# Designing a nanobody against a SPOR domain-containing protein

The target is a SPOR domain-containing protein from Wilnyevirus.

Target sequence: MASQYLKVVTSGKYYADSFFEYFYTFETTNPANTWVAAGVKSSVNYVVSPNFSTQDEAERYLEKLLK

Starting nanobody, numbered sequentially along the chain: QVQLVESGGGLVQAGGSLRLSCAASGRTSSIYSMGWFRQAQGKEREFVATILLINGYPYYTNSVKGRFTISRDDATNTVYLQMNSLKPEDTAIYYCAASSRRIFSGYYDASKYDYWGQGTQVTVSS

Computed backbone of the complex, before any changes:
Amino acid sequence: MASQYLKVVTSGKYYADSFFEYFYTFETTNPANTWVAAGVKSSVNYVVSPNFSTQDEAERYLEKLLK
Amino acid sequence: QVQLVESGGGLVQAGGSLRLSCAASGRTSSIYSMGWFRQAQGKEREFVATILLINGYPYYTNSVKGRFTISRDDATNTVYLQMNSLKPEDTAIYYCAASSRRIFSGYYDASKYDYWGQGTQVTVSS
């Protein structure tokens, strides 16, 4: 059951959290030394977080986002 | 419903290498991540590395980055931990763990992992 809508940062559009198949965090390459959280649909990453300077920050953000 | 079997532990000199294996069996299609925790004598169990099975993205604790590599073999439902440049501080029982959580957050948190292996001892002599 969808419990919330998430803003995708790059487009500004909102998606139900149930749209995504899974969520994870990863280090981006542009910009470098940056971590984000994303939902994934059909192998496409949809970034749902600000940029963070550490992986731990991105993970904590994702935990709070999907409580 | 999922069983994990570790292998590859042993005794090795500092600077040496070991490769741990964790084979998953049973209802493996429900597993989203597999990884490793370790517990040294007198210490709490700590996160080492994990890998997402759907996309192969790895995560590491800082103290092992550049020395340890986690990988998967999709054909055999097996995850490996290649441990290079081993130090006495890496001595511990290494446990394989698997999570069925589709929403992967808090990968360092042992409470997020649903299945655990029996552990394999790694001893690094100086």

Every structure here, and every gain, loss or lack of change, is a computational estimate rather than a measurement.

## CDR2 and CDR3 along the strand and helix

The first variant makes the edit Y59R in the binder's CDR2, and it scores above the starting design. Binder Y59 hydrogen-bonds to the backbone of target T25 and rests against target Q55. Arginine gives up the backbone bond but hydrogen-bonds to Q55 and forms salt bridges with D56 and E59 on the target's helix. Matching this acidic patch with a positive charge probably outweighs the lost contacts, which include those of binder Y57 with the target rings Y24 and F26. Y59R is carried forward.

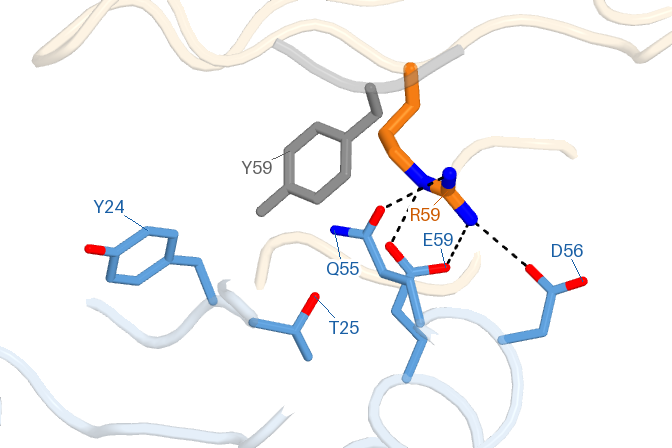
Binder edit Y59R beside target T25, Q55, D56 and E59, with the old side chain in gray, the new one in orange and the target's residues in blue. These views use one predicted model apiece and draw its polar contacts as dashes; the text counts only contacts that most of the models share.

With Y32L in CDR1 and R101K and S105A in CDR3, the modelled interface deteriorates sharply. Beforehand, binder Y32 lies against target Y22, while binder R101 forms a salt bridge with target E63 and binder S105 hydrogen-bonds to it. Alanine cannot make that hydrogen bond, and lysine offers a different geometry from arginine. The variant has no reliable placement on the target, however, so the responsible edit is unknown. All three are discarded.

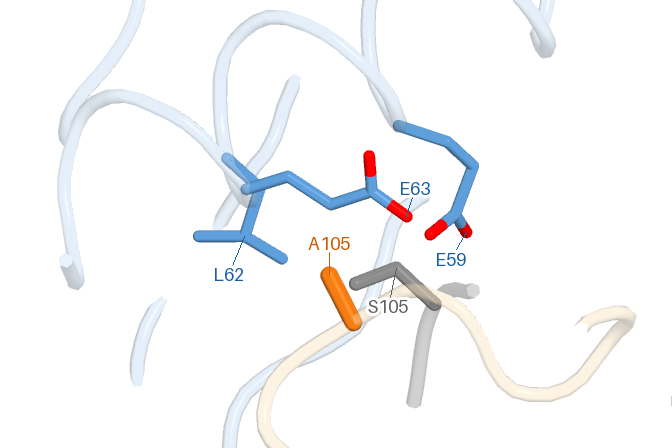
Binder edit S105A near target E59, L62 and E63.

The CDR2 edit L52I scores below the best design so far. Leucine touches both Y22 and Y24 on the target strand, whereas isoleucine, which branches closer to the backbone, reaches only Y24. Binder Y32 also loses contact with Y22. Thinner packing around that ring may explain the decline, even though binder N55 regains a hydrogen bond to it. Leucine stays.

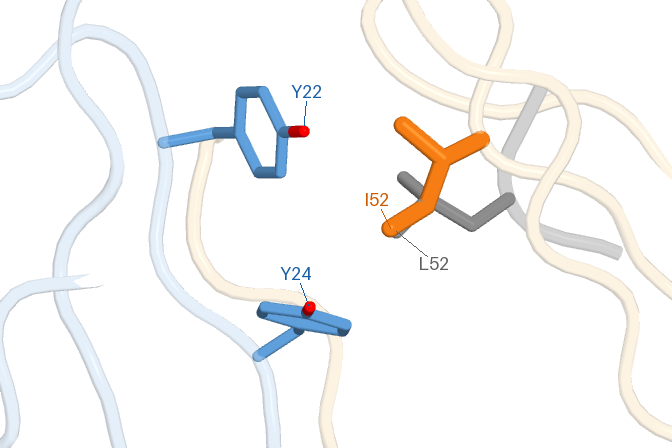
Binder edit L52I beside target Y22 and Y24.

Combining I54G, R59Y and F104I is predicted to be helpful. Glycine gives up most of position 54's contact with target Y22, and binder N55 now lies against that ring and hydrogen-bonds to both Y22 and Y24. Binder I104 keeps the backbone pairing with target F23, while its side chain meets Y22 instead of Y24. Restoring binder Y59 trades the salt bridges for the original bond to the T25 backbone. Smaller side chains may let N55 settle against the target tyrosines, but no edit can be credited alone. All three are kept.

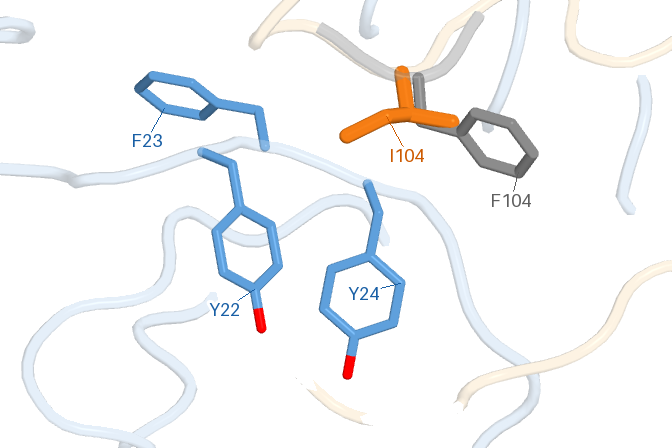
Binder edit F104I alongside target Y22, F23 and Y24.

The pair Y57N and S105G scores far below this new design and yields no dependable model of the complex. Binder Y57 had covered target Y24 and F26 and hydrogen-bonded to the E27 backbone, while binder S105 had touched L62 and E63 on the target helix. Asparagine lacks the reach and flat surface of tyrosine, and glycine has no side chain to pack, so either edit could be costly. Neither is retained.

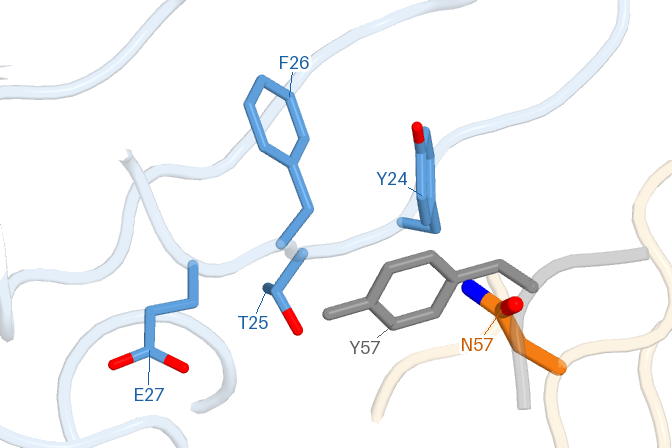
Binder edit Y57N near target Y24, T25, F26 and E27.

Next come Y57K, G106D and Y107G, which together are predicted to be very harmful. The new contacts are too uncertain to interpret, but the old ones suggest reasons. The edits remove binder Y57's ring from the target strand and binder Y107's ring from target Q55 and E59. They also put a negative charge at position 106, whose backbone hydrogen-bonds to the likewise negative E59. Lost packing and repulsion are both plausible, and the variant is dropped.

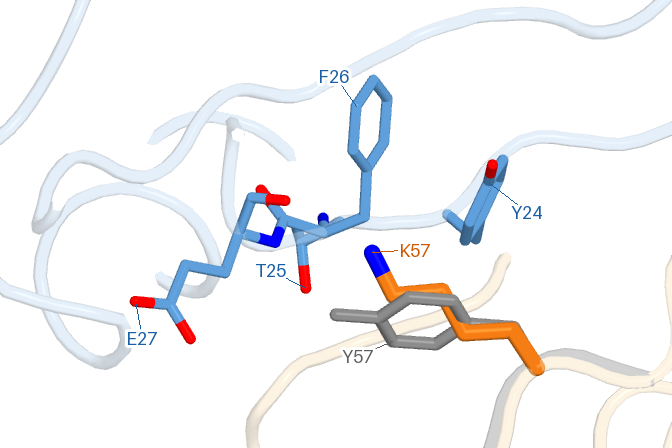
Binder edit Y57K, superimposed on the earlier pose, with target Y24, T25, F26 and E27.

## CDR3 and its neighbours

R102T alone makes the modelled interface deteriorate severely, leaving no trustworthy docking arrangement. Binder R102 had hydrogen-bonded to the backbone of target F20, lain along Y22 and paired its own backbone with that of F23. Threonine could in principle keep the pairing, but it is much shorter. The likely lesson is that this site needs arginine's reach and hydrogen-bonding tip. R102 remains.

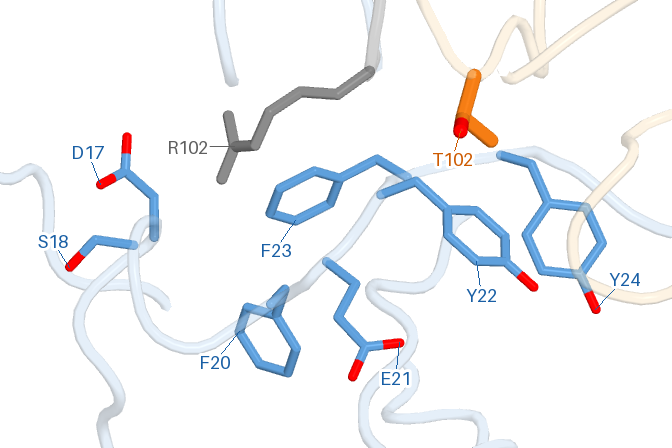
Binder edit R102T, laid onto the earlier pose, among target D17, F20, Y22 and F23.

For S105I, the modelled interface improves. Serine touches target L62 and E63, and isoleucine extends that contact to E59. A hydrophobic residue can suit this acidic helix because leucine and the carbon stems of the glutamates provide nonpolar surface. Nearby, binder Y108 gains a hydrogen bond to E59, although binder K112 loses its salt bridge with E63. Fuller packing is the probable benefit, and I105 joins the best design so far.

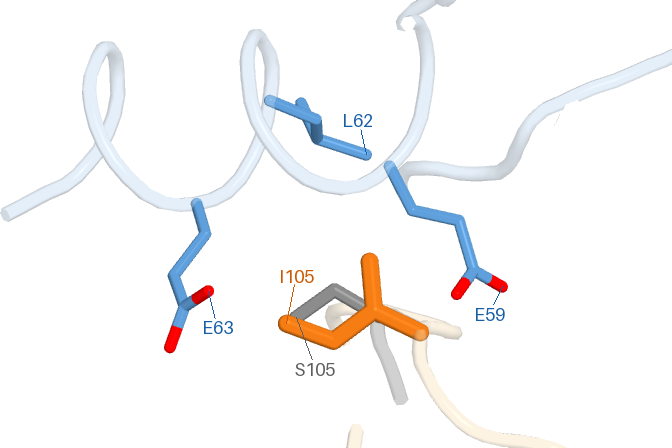
Binder edit S105I against target E59, L62 and E63.

A variant carrying G54I, I103R and Y108K scores far below the best design so far. Binder I103 sits among the hydrophobic target residues F23, L62 and L66, of which arginine reaches only L66. Restored binder I54 touches target Y22 again, while binder N55 loses its bond to Y24 and its backbone bond to Y22. Binder K108 replaces a hydrogen bond to target E59 with salt bridges to D56 and E59, but these do not rescue the variant. A charge in the hydrophobic patch and crowding beside N55 are both possible causes. The edits are set aside.

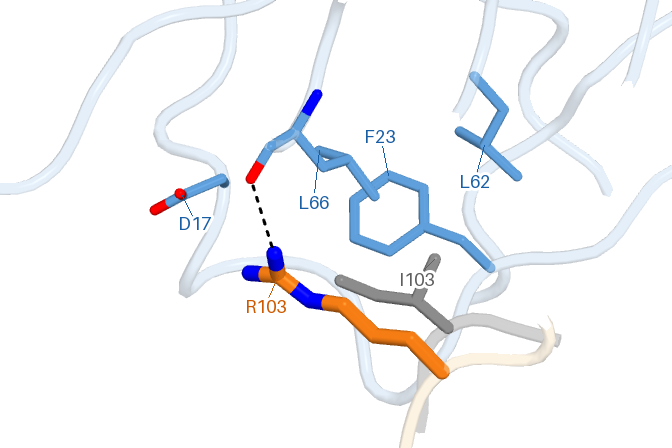
Binder edit I103R near target D17, F23, L62 and L66.

## Around the target's aromatic residues

Together, Y32M, N55G and I104T are predicted to be strongly harmful, and the binder's position becomes uncertain. All three original residues touch target Y22. Glycine removes N55's side-chain hydrogen bonds, threonine puts a hydroxyl where I104 meets target Y22 and Y24, and methionine replaces a rigid ring with a flexible chain. Their separate effects cannot be resolved, and none is kept.

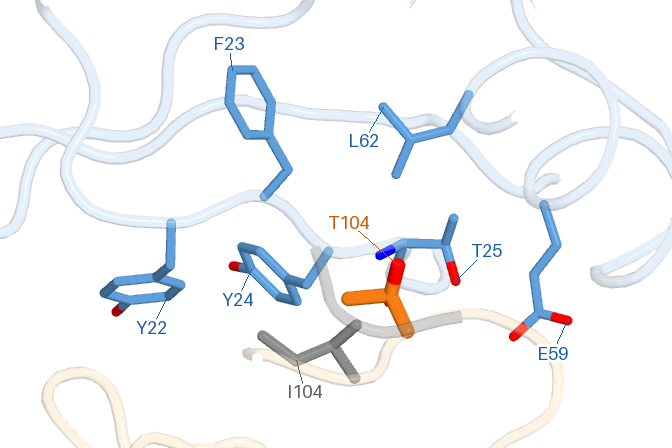
Binder edit I104T, overlaid on the earlier pose, with target Y22, F23 and Y24.

Made by itself, N55S scores far below the best design so far. Serine preserves the backbone hydrogen bond to target Y22 but loses the side-chain bonds to Y22 and Y24, along with the packing on Y22. Polarity alone is evidently not enough. The length and shape of asparagine's amide seem to let it engage both tyrosines, and N55 stays.

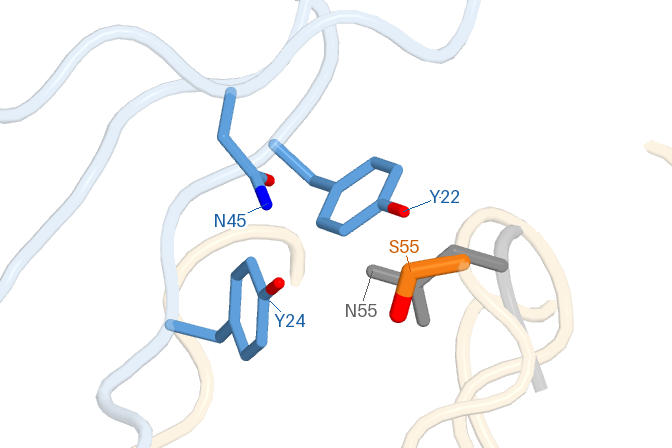
Binder edit N55S near target Y22, Y24 and N45.

I103W is predicted to be harmless, scoring about level with the best design so far. Tryptophan keeps isoleucine's contacts with target F23, L62 and L66 and adds L65. Meanwhile binder R102 loses its packing on F23, and binder I104 shifts from Y22 toward F23. The patch appears to accept a larger hydrophobic group without rewarding it, so isoleucine is retained.

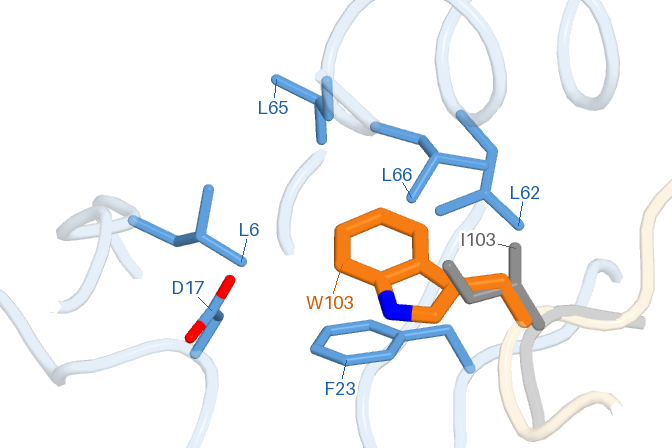
Binder edit I103W among target F23, L62, L65 and L66.

When L52I is paired with G106R, the modelled interface improves. Binder R106 keeps the backbone hydrogen bond to target E59 and adds a salt bridge with E63. In this background L52 touches only target Y24, and isoleucine reaches Y22 as well, reversing the earlier pattern. Binder I103 and I104 lose some contact with the target's rings. The added charge is an attractive explanation, but L52I may also help now that its surroundings have changed. Both edits are carried forward.

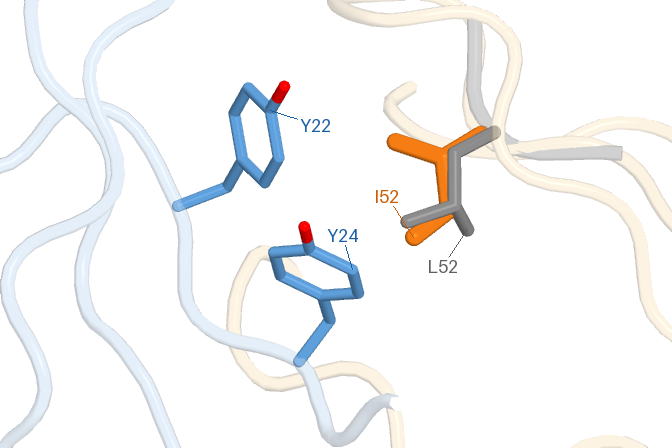
Binder edit L52I with target Y22 and Y24.

## The helix face and the tyrosine pair

I105R scores below the best design so far. Arginine forms a salt bridge with target E63 but gives up isoleucine's packing on E59, and binder R102 loses its contacts with target F23 and the D17 backbone. Since binder R106 already pairs with E63, another positive charge may add too little to repay these losses. I105 is kept.

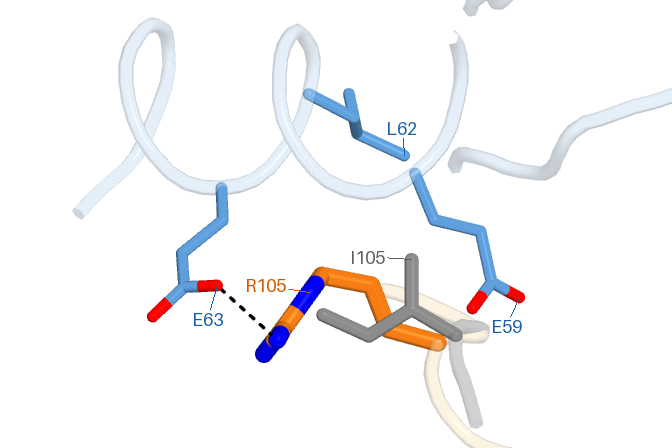
Binder edit I105R facing target E59, L62 and E63.

On its own, Y32L is predicted to be harmless, with no clear gain or loss. Leucine rests on target Y22 as tyrosine does, so this contact apparently needs no aromatic ring. Binder I104 regains contact with the target tyrosines, while binder N55 and R102 lose some packing. The result hints that Y32L was not the main problem in its earlier combination, although the background differs. Y32 stays.

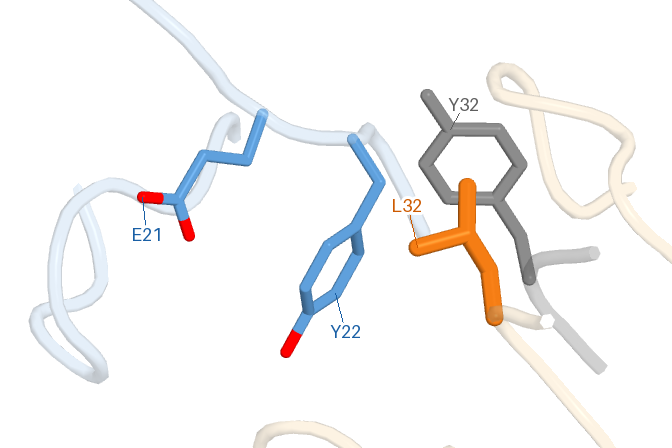
Binder edit Y32L beside target E21 and Y22.

Under I52F, N55S and I105Y, the modelled interface deteriorates greatly, and no credible pose emerges. Large rings replace the isoleucines that fit against target Y22 and Y24 and against target E59 and E63, which could crowd either site. N55S was already very harmful alone and may be explanation enough, so little can be concluded about the rings. The variant is discarded.

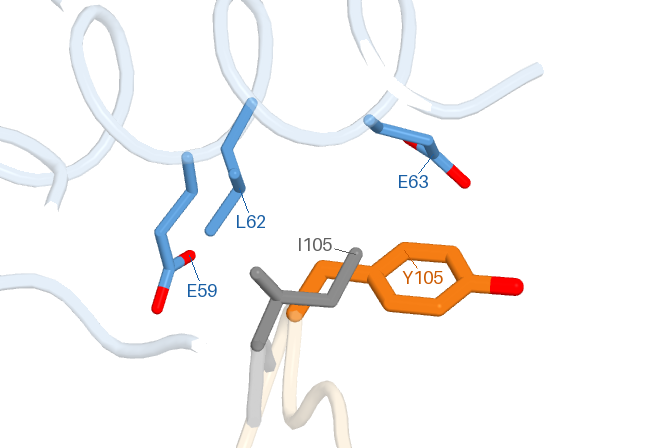
Binder edit I105Y, placed on the earlier pose, with target E59, L62 and E63.

Y32F with N55Y is predicted to be very harmful. Binder F32 still touches target Y22. Binder Y55 keeps the backbone bond to Y22 and packs against target Y24 and N45, but loses asparagine's side-chain hydrogen bonds. Because position 32 tolerates leucine and position 55 does not tolerate serine, N55Y is the likelier cause, though it is not isolated here. Neither edit is adopted.

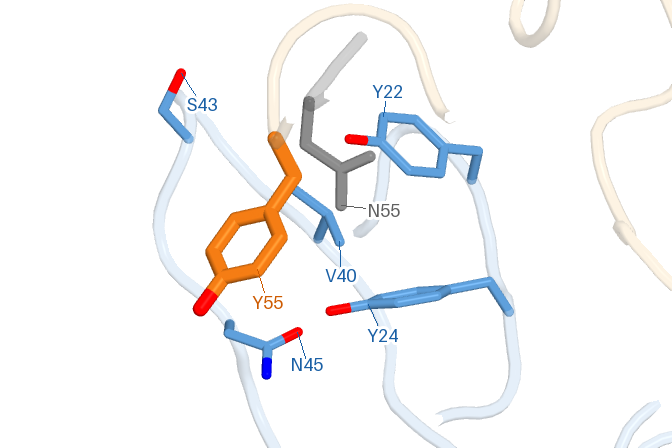
Binder edit N55Y among target Y22, Y24, V40, S43 and N45.

## The resulting design

The best design overall carries L52I, I54G, F104I, S105I and G106R, with position 59 back at tyrosine. It scores far above the start, and its interface is predicted with confidence.

Final nanobody: QVQLVESGGGLVQAGGSLRLSCAASGRTSSIYSMGWFRQAQGKEREFVATIILGNGYPYYTNSVKGRFTISRDDATNTVYLQMNSLKPEDTAIYYCAASSRRIIIRYYDASKYDYWGQGTQVTVSS

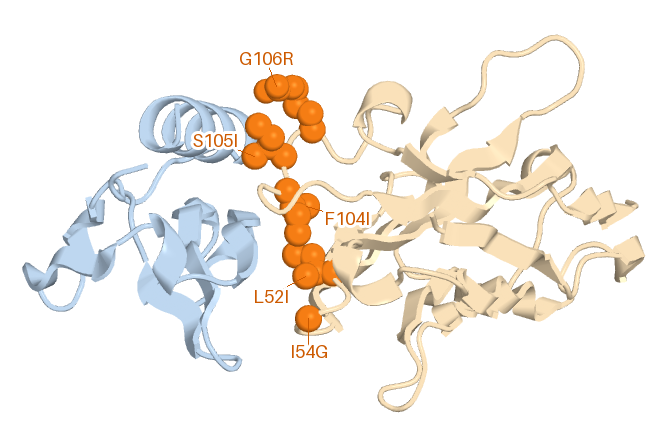
The whole final complex, with the target in pale blue, the binder in pale orange and side chains that differ from the start as orange spheres.

## What this target wants from a binder

Along the target strand, the predictions favor precise hydrogen bonding supported by packing. The clearest requirements are binder N55, bonding to target Y22 and Y24, and binder R102, reaching the backbone of target D17 and F20. Binder residues 102 and 104 pair with the F23 backbone. The favored design also has Y57 over target Y24 and F26, Y59 bonded to the T25 backbone, and compact I52 and G54 near the tyrosines, although support for these comes from combined edits. At position 32, either tyrosine or leucine serves.

Against the target helix, the predictions favor a hydrophobic residue at binder 103 for L62 and L66, and isoleucine at 105 for the stems of E59 and E63. In the best design, binder R106 pairs with E63 and binder Y107 engages Q55.

The models argue against shortening binder N55 or R102, and against trading the packing at 105 for a charge. More tentatively, they disfavor removing the Y57 ring, charging position 103 or placing an acid at 106. Positive charge can suit the acidic helix, but a new salt bridge does not by itself guarantee a better predicted interface.